# Mutating a minibinder against XisI

The site on XisI, a protein from Anaerolineae, mixes aliphatic side chains with charged groups and exposed backbone. A binder has to cover the nonpolar patches without stranding the polar atoms beside them.

Target sequence: MDILKTILRGEVQKYAAGGRGANVLLFAILDDEQGIYAVNAVDYPQREDVAGVVILARLVGNKVVIEEDMTDKKLVDALMQRGILRDQIILAYEAEPIPDADQFELDV

Starting minibinder, 93 residues: DEVIVFYRESEYDGREYLNVFIFRVGDDEEVLVEINYRQDEDGNPDLNIYLLDAEELTLEDALEFAELFEYEPEEMDIDEAIEFLKEEFGIEL

Computed backbone of the complex, before any changes:
């Protein structure tokens, strides 16, 4: 599934690019081995709040599971632009059913 | 040069999408380009073109992706592919 992984990785990475606000720094976490892709935010230069998840997405079989999306321009739309079918994208943050949900024992 | 054009038209949430992969047919069967088209909220073209890493992507990868995501294959030469996109979808490369 190299094309699917390439698309997901690239689209998530874009969300970390180009500074998003006056007191925020964004970090991309791209784990190709596990198929887990995230963008986290920290306050910078003034540390006022805890670090937060902006995007957390992962591959489960041939599907993309979006666990969190705090953006204005949603990752689901970006992935569909790149040719991923909507029924292959699961919006877990909207309580859509995740395949094999009892296999999700990841630390968050 | 001859290419295989994998394309799909789709619709979601009131938007129409066109996605295209173009593979060069020949000695190594390389992916040349990815084209993704839709209209934005104002009706203007939102066209994105990506050059995929041909050395790491194979025709088998493209066929697997096309089957999973319902792309239609068409074999043609590259000049025919350019005209196909122009005449069928209004895309000028």
């Amino acid at each position: 599934m190299d094309i699917l992984k390439t698309i997901l990785r690239g689209e998530v990475q874009k969300y970390a690019a180009g500074g998003r606000g006056a007191n925020v720094l964004l970090f991309a976490i791209l784990d190709d081995e596990q198929g887990i892709y995230a963008v986290n935010a920290v306050d910078y230069p003034q540390r006022e709040d805890v670090a937060g998840v902006v995007i957390l997405a992962r591959l489960v079989g041939n599907k993309v599971v979006i666990e969190e999306d705090m953006t204005d321009k949603k990752l689901v739309d970006a992935l569909m632009q790149r040719g991923i079918l909507r029924d292959q994208i699961i919006l877990a943050y909207e309580a859509e059913p995740i395949p094999d949900a009892d296999q999700f024992e990841l630390d968050v | 040069d001859e290419v295989i054009v994998f394309y799909r038209e789709s619709e979601y949430d009131g938007r129409e999408y066109l996605n295209v992969f173009i593979f060069r047919v020949g000695d190594d069967e390389e992916v040349l380009v990815e084209i993704n088209y839709r209209q934005d909220e104002d009706g203007n073209p939102d066209l994105n073109i990506y050059l995929l890493d041909a050395e790491e992507l194979t025709l088998e990868d493209a066929l697997e992706f096309a089957e999973l995501f319902e792309y239609e294959p068409e074999e043609m030469d590259i000049d025919e592919a350019i005209e196909f996109l122009k005449e069928e979808f209004g895309i000028e490369l």

Nothing here is measured in a laboratory: both the structures and the effect of each step are computed. The binder's strands face the target's Met80 to Gly83, while its first helix covers the target's Ile3, Leu4, Ile7 and Ile84. Every step mutates the binder and is compared with the parent sequence, the best design so far.

## Tyr12Leu/Leu57Ile/Leu85Met

The predicted effect is strongly positive, and this becomes the parent sequence. On the first strand, Tyr12 covers the target's Met80 and Arg86, whereas leucine only grazes Met80. Loop residue 57 keeps the target's Ile3 and trades Asp2 for Thr6, while neighboring Glu56 gains a backbone hydrogen bond to the target's Met1. The binder's residue 85 makes no lasting contact in either form. The loop may fit better, but no mutation is isolated.

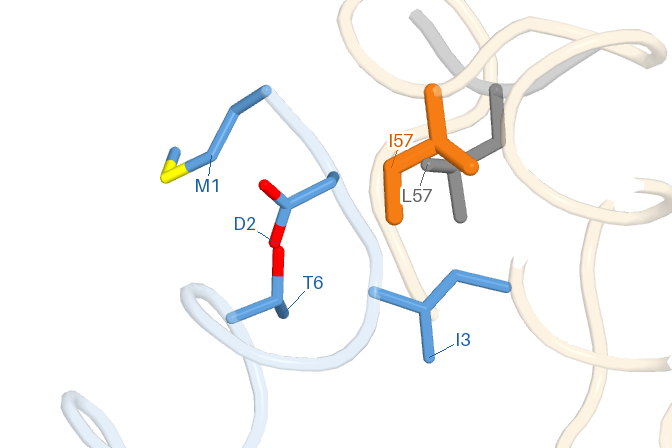
Leu57Ile near the target's Met1, Asp2, Ile3 and Thr6, with the old side chain gray, the new one orange and target residues blue. Only one of the repeated predictions is pictured each time, with dashes for its possible hydrogen bonds; a bond that most other predictions lack is treated as absent in the text.

## Phe21Tyr/Glu56Lys

Predicted affinity is much lower, and no reliable pose emerges. In the parent sequence, Phe21 on the second strand rests against the target's Ile3, and Glu56 bonds to the target's Met1 backbone. Either a hydroxyl in a nonpolar contact or the charge reversal could be responsible.

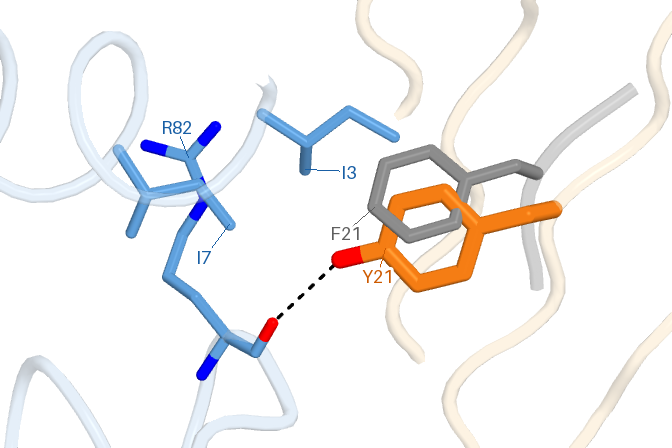
Phe21Tyr with the target's Ile3, Ile7 and Arg82.

## Ala62Asp

This mutation is predicted to destabilize the complex severely, leaving the pose uncertain. Ala62, in the first helix, lightly touches the target's Ile3. A carboxylate there would probably lose water without finding a partner.

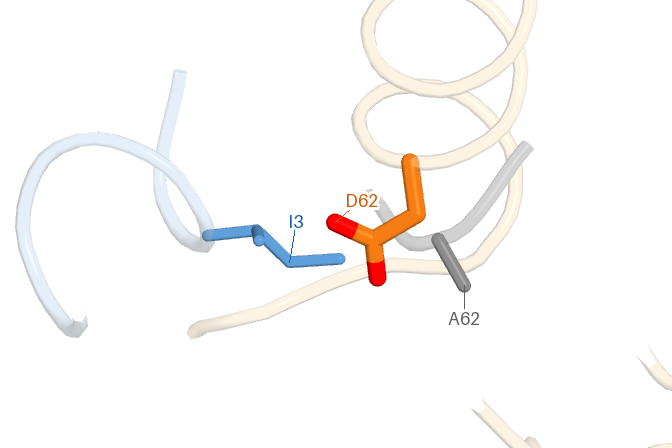
Ala62Asp beside the target's Ile3.

## Glu56Tyr/Phe65Met

The pair is predicted to impair binding greatly, and the binder cannot be placed reliably. Phe65 in the first helix spans the target's Ile3, Leu4 and Ile7, which flexible methionine may cover less well. The change at Glu56, partner of the target's Met1, could also contribute.

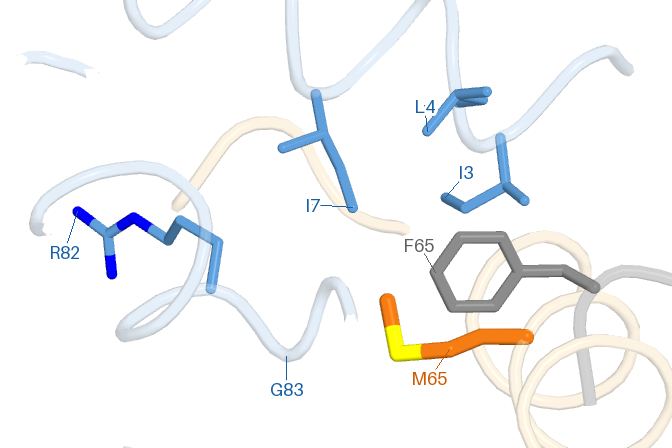
Phe65Met with the target's Ile3, Leu4, Ile7, Arg82 and Gly83.

## Glu34Ala

The predicted effect is strongly negative. Glu34 on the third strand forms a salt bridge with the target's Arg82, which alanine cannot do. The binder's Tyr50 also loses its hydrogen bond to the target's Lys14. New packing elsewhere does not compensate, suggesting that the charge pair anchors the sheet.

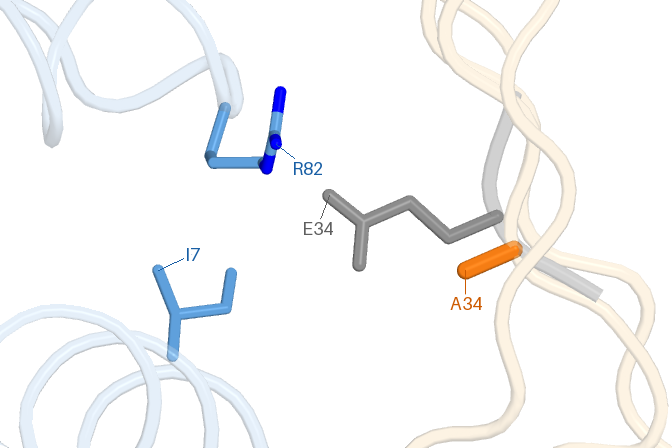
Glu34Ala with the target's Ile7 and Arg82.

## Phe69Gln

Glutamine is predicted to improve binding and joins the parent sequence. At the end of the first helix, Phe69 contacts the target's Leu4, Ile84, Leu85 and Gln88. Gln69 stays against Ile84 and Gln88 and hydrogen-bonds to the Leu85 backbone. Its amide likely satisfies a polar group that the ring could only cover.

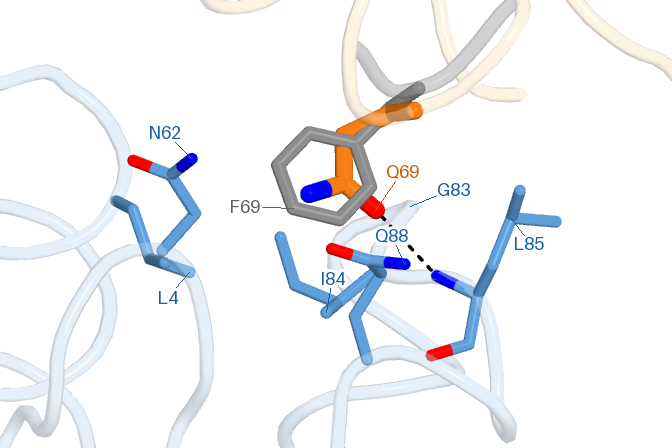
Phe69Gln among the target's Leu4, Asn62, Gly83, Ile84, Leu85 and Gln88.

## Glu34Lys

Predicted affinity drops sharply, with no dependable pose. Lysine replaces the acid paired with the target's Arg82, probably turning attraction into repulsion.

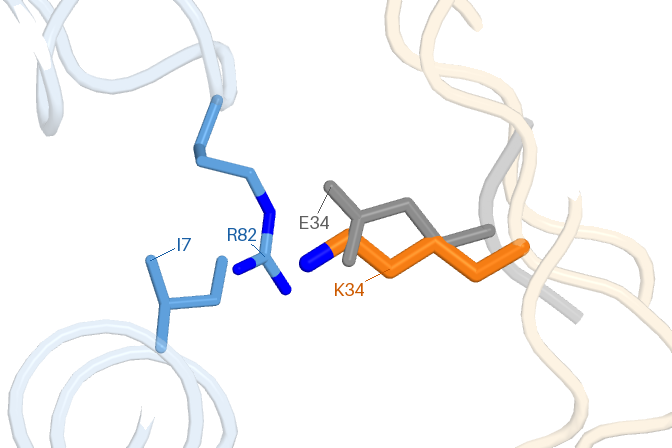
Glu34Lys laid onto the parent's pose, with the target's Ile7 and Arg82.

## Asn19Ser/Tyr50Gln/Glu70Tyr

Together these are predicted to be deleterious. On the second strand, Ser19 lacks asparagine's hydrogen bond to the target's Gln81 backbone. On the fourth, Gln50 loses tyrosine's bond to the target's Lys14 and only skims Arg82. Tyr70 keeps the loop's contact with the target's Leu85 and removes a negative charge near Asp87. The lost bonds plausibly outweigh that relief and the new bonds from the binder's Tyr17 to the target backbone.

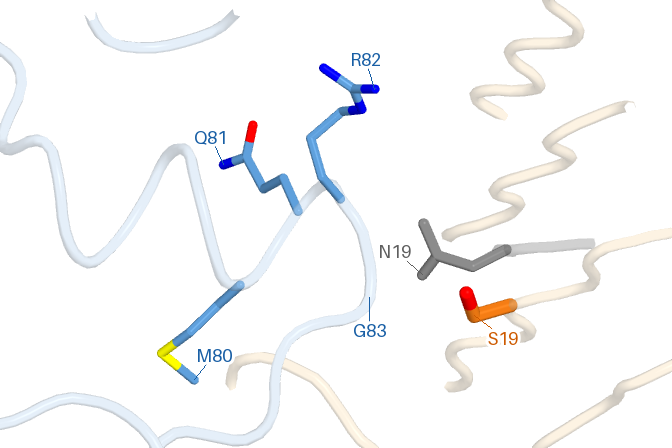
Asn19Ser with the target's Met80, Gln81, Arg82 and Gly83.

## Asp61Ala/Gln69Asp

Binding is predicted to be far weaker, and the pose is unresolved. Asp61 in the first helix only brushes the target's Met1 and Ile3. Aspartate at 69 is shorter than glutamine and cannot donate a side-chain hydrogen bond, so it may fail to engage the target's Leu85 backbone, though it is not tested alone.

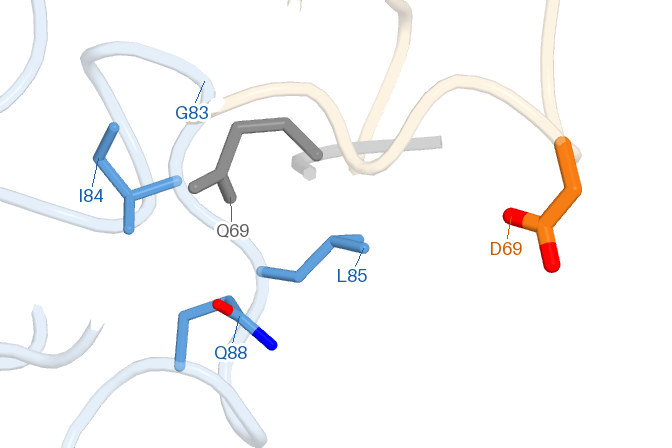
Gln69Asp laid onto the parent's pose, with the target's Gly83, Ile84, Leu85 and Gln88.

## Tyr71Thr

The mutation is predicted to destabilize the complex greatly. Loop residue Tyr71 hydrogen-bonds to the target's Gly83 backbone, while threonine stays out of contact. The binder's Phe65 and Gln69 also lose the target's Ile84, and Gln69 loses its backbone bond, so tyrosine may help position its neighbors.

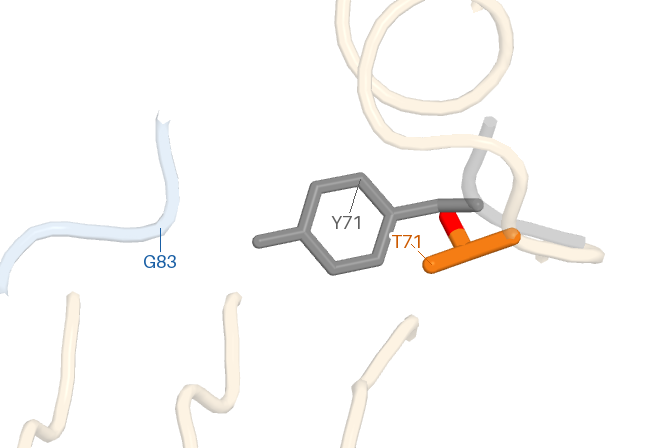
Tyr71Thr near the target's Gly83.

## Leu12Ile/Tyr17Trp/Tyr71Trp

Predicted affinity is far lower. Ile12 gives up leucine's faint contact with the target's Met80 and Gln81. Trp17, on the second strand, still lies against Gln81 but loses tyrosine's hydrogen bond, and Trp71 merely grazes the target's Gly83. The binder's Phe65 also loses the target's Leu4 and Ile84. The larger rings may disturb the fit.

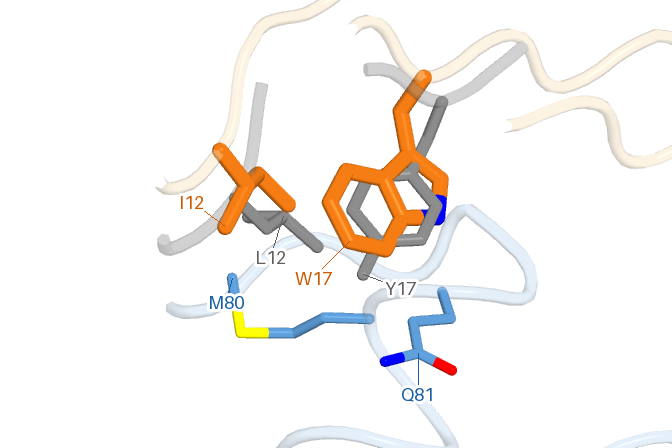
Tyr17Trp and Leu12Ile with the target's Met80 and Gln81.

## Leu12Val/Glu34Asp/Ala62Lys

These are predicted to impair binding severely, and no trustworthy pose results. Valine shortens a marginal contact with the target's Met80 and Gln81, aspartate may fall short of Arg82, and lysine brings charge beside Ile3. Their effects cannot be separated.

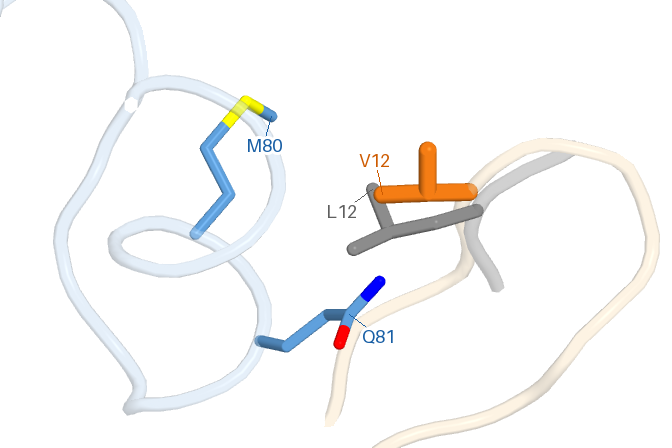
Leu12Val laid onto the parent's pose, with the target's Met80 and Gln81.

## Leu32Arg/Ala62Leu/Phe65Tyr

The predicted effect is negative. Arg32, on the third strand, loses leucine's contact with the target's Ile3, while Leu62 packs more fully there than alanine. Tyr65 retains Ile3 but no longer covers the target's Leu4, Ile7 or Ile84. Added polarity seems a poor match for this patch.

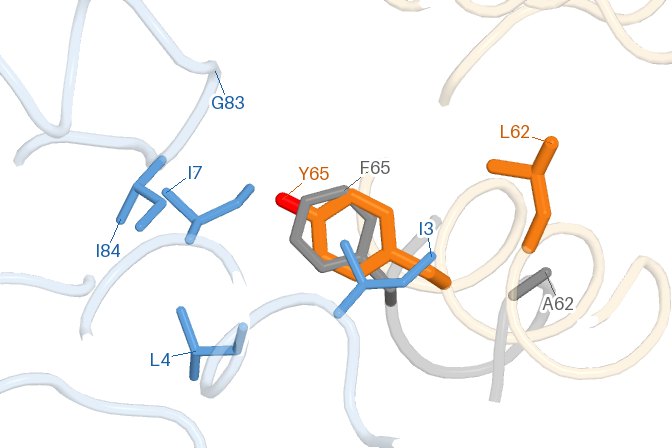
Phe65Tyr and Ala62Leu with the target's Ile3, Leu4, Ile7, Gly83 and Ile84.

## Tyr17Leu/Glu70Arg

The pair is predicted to be beneficial and is carried forward. Leu17 stays against the target's Gln81 without tyrosine's hydrogen bond. Arg70 keeps contact with the target's Leu85 and replaces a like-charge approach to Asp87 with a salt bridge. Better charge matching is a plausible cause, although leucine may contribute.

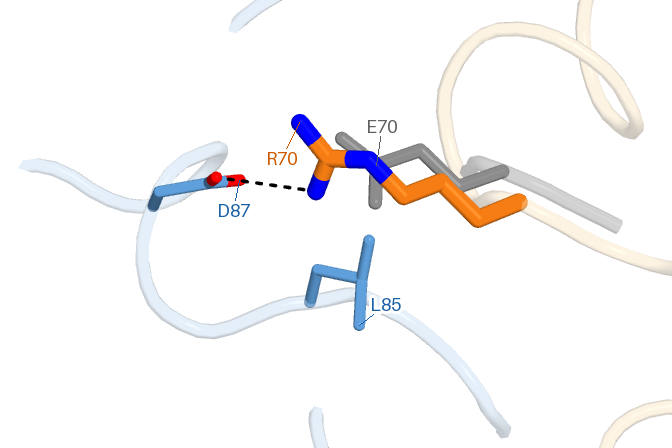
Glu70Arg with the target's Leu85 and Asp87.

## Asn48Asp/Ala62Val

Predicted affinity is essentially unchanged, so the parent sequence stays. Residue 48, on the fourth strand, has no persistent target contact either way. Val62 sits more fully against the target's Ile3, while the binder's Leu52 loses the target's Thr6. A small nonpolar residue appears tolerated at 62.

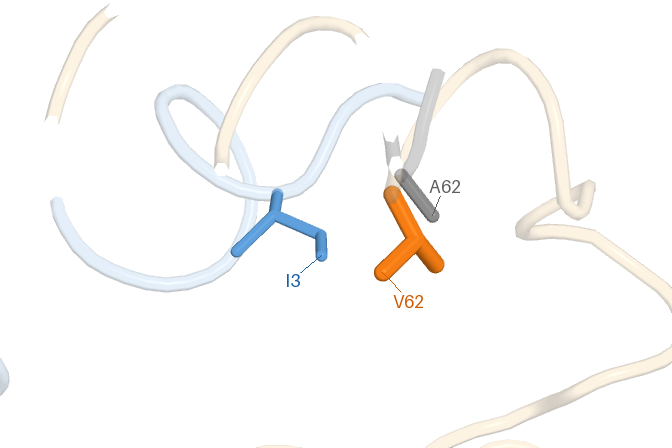
Ala62Val beside the target's Ile3.

## Phe21Ile/Arg70Lys

These mutations are predicted to be neutral and are not kept. Ile21 preserves phenylalanine's contact with the target's Ile3. Lys70 still lies against the target's Leu85 but lacks the salt bridge to Asp87, suggesting that avoiding repulsion may matter more than forming the bridge.

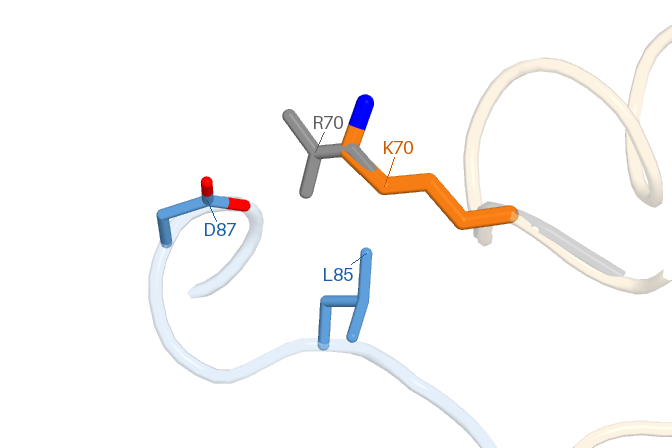
Arg70Lys with the target's Leu85 and Asp87.

## Tyr71Ile

Isoleucine is predicted to impair binding. In this parent sequence Tyr71 only skims the target's Arg82 and Gly83, and Ile71 makes no lasting contact. The binder's Gln69 again loses the target's Ile84, consistent with an indirect supporting role for tyrosine.

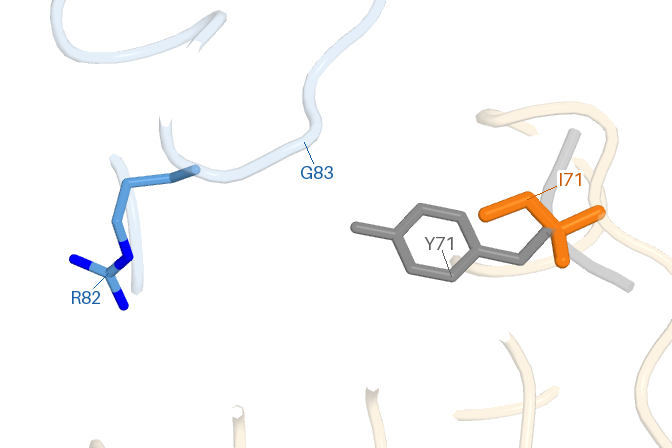
Tyr71Ile near the target's Arg82 and Gly83.

## Arg38Glu/Asn48Asp/Tyr50Glu

Predicted affinity is lower. Glu38, on the third strand, keeps arginine's hydrogen bond to the target's Gln81 but not its packing, and Asp48 remains out of contact. Glu50 forms a salt bridge with the target's Lys14 but loses tyrosine's contact with Arg82. The binder's Arg8 also releases the target's Gly83. An exposed charge pair may not repay these losses.

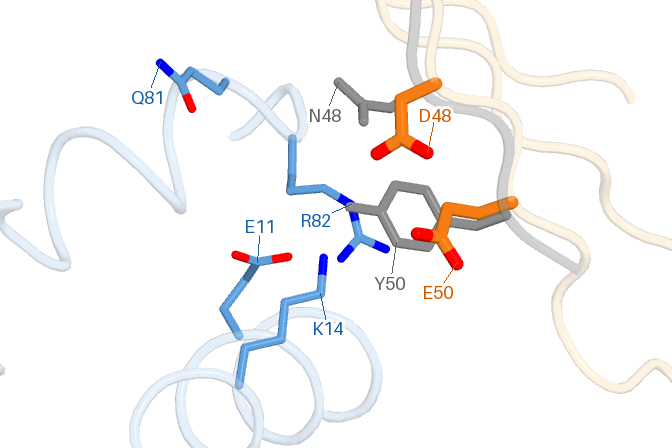
Tyr50Glu and Asn48Asp with the target's Glu11, Lys14, Gln81 and Arg82.

## Glu56Leu/Gln69Tyr

The predicted effect is strongly negative. Leu56 retains the backbone bond to the target's Met1. Tyr69 contacts the target's Leu4, Leu85 and Gln88 and bonds to the Asn62 backbone, giving up glutamine's Ile84 contact and Leu85 backbone bond. That exchange may be costly, but every tested replacement of Glu56 also accompanies a large predicted loss, so the cause remains open.

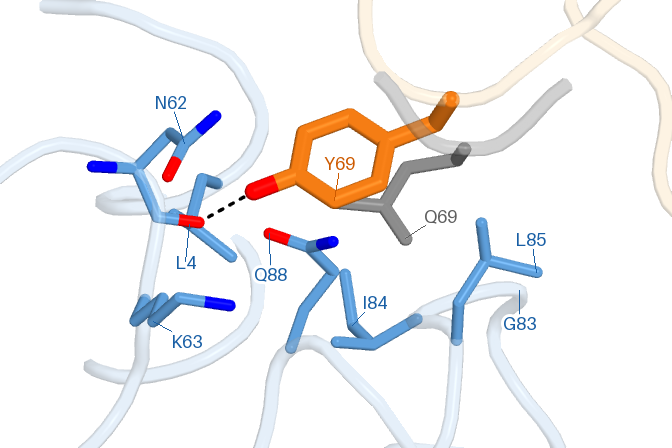
Gln69Tyr among the target's Leu4, Asn62, Lys63, Gly83, Ile84, Leu85 and Gln88.

## What the target wants

The best design carries Tyr12Leu/Tyr17Leu/Leu57Ile/Phe69Gln/Glu70Arg/Leu85Met. It has a confidently modelled interface and is predicted to bind far better than the start.

Final sequence: DEVIVFYRESELDGRELLNVFIFRVGDDEEVLVEINYRQDEDGNPDLNIYLLDAEEITLEDALEFAELQRYEPEEMDIDEAIEFMKEEFGIEL

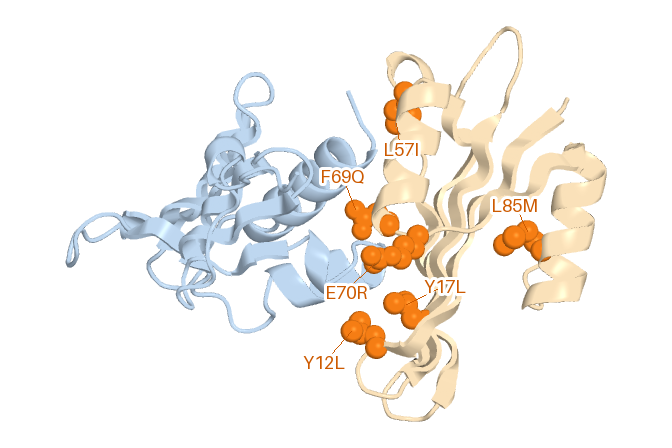
The final complex, with the target pale blue, the binder pale orange and side chains differing from the start as orange spheres.

The predictions favor nonpolar cover for the target's Ile3, Leu4, Ile7 and Ile84, supplied by the binder's Phe65, Ile57, phenylalanine or isoleucine at 21, and alanine or valine at 62. Around that patch, single mutations support glutamate at binder position 34 for the target's Arg82, glutamine at 69 for the target's Leu85 backbone, and tyrosine at 71 near the target's Gly83.

Combined mutations give weaker support for keeping the binder's Asn19 against the target's Gln81 backbone, Tyr50 against the target's Lys14 and Arg82, and Glu56 beside the target's Met1, with a basic residue at 70 near the target's Asp87. The predictions argue against putting charge beside the target's Ile3, removing the acid facing its Arg82, or replacing the binder's Tyr71 with a short branched side chain.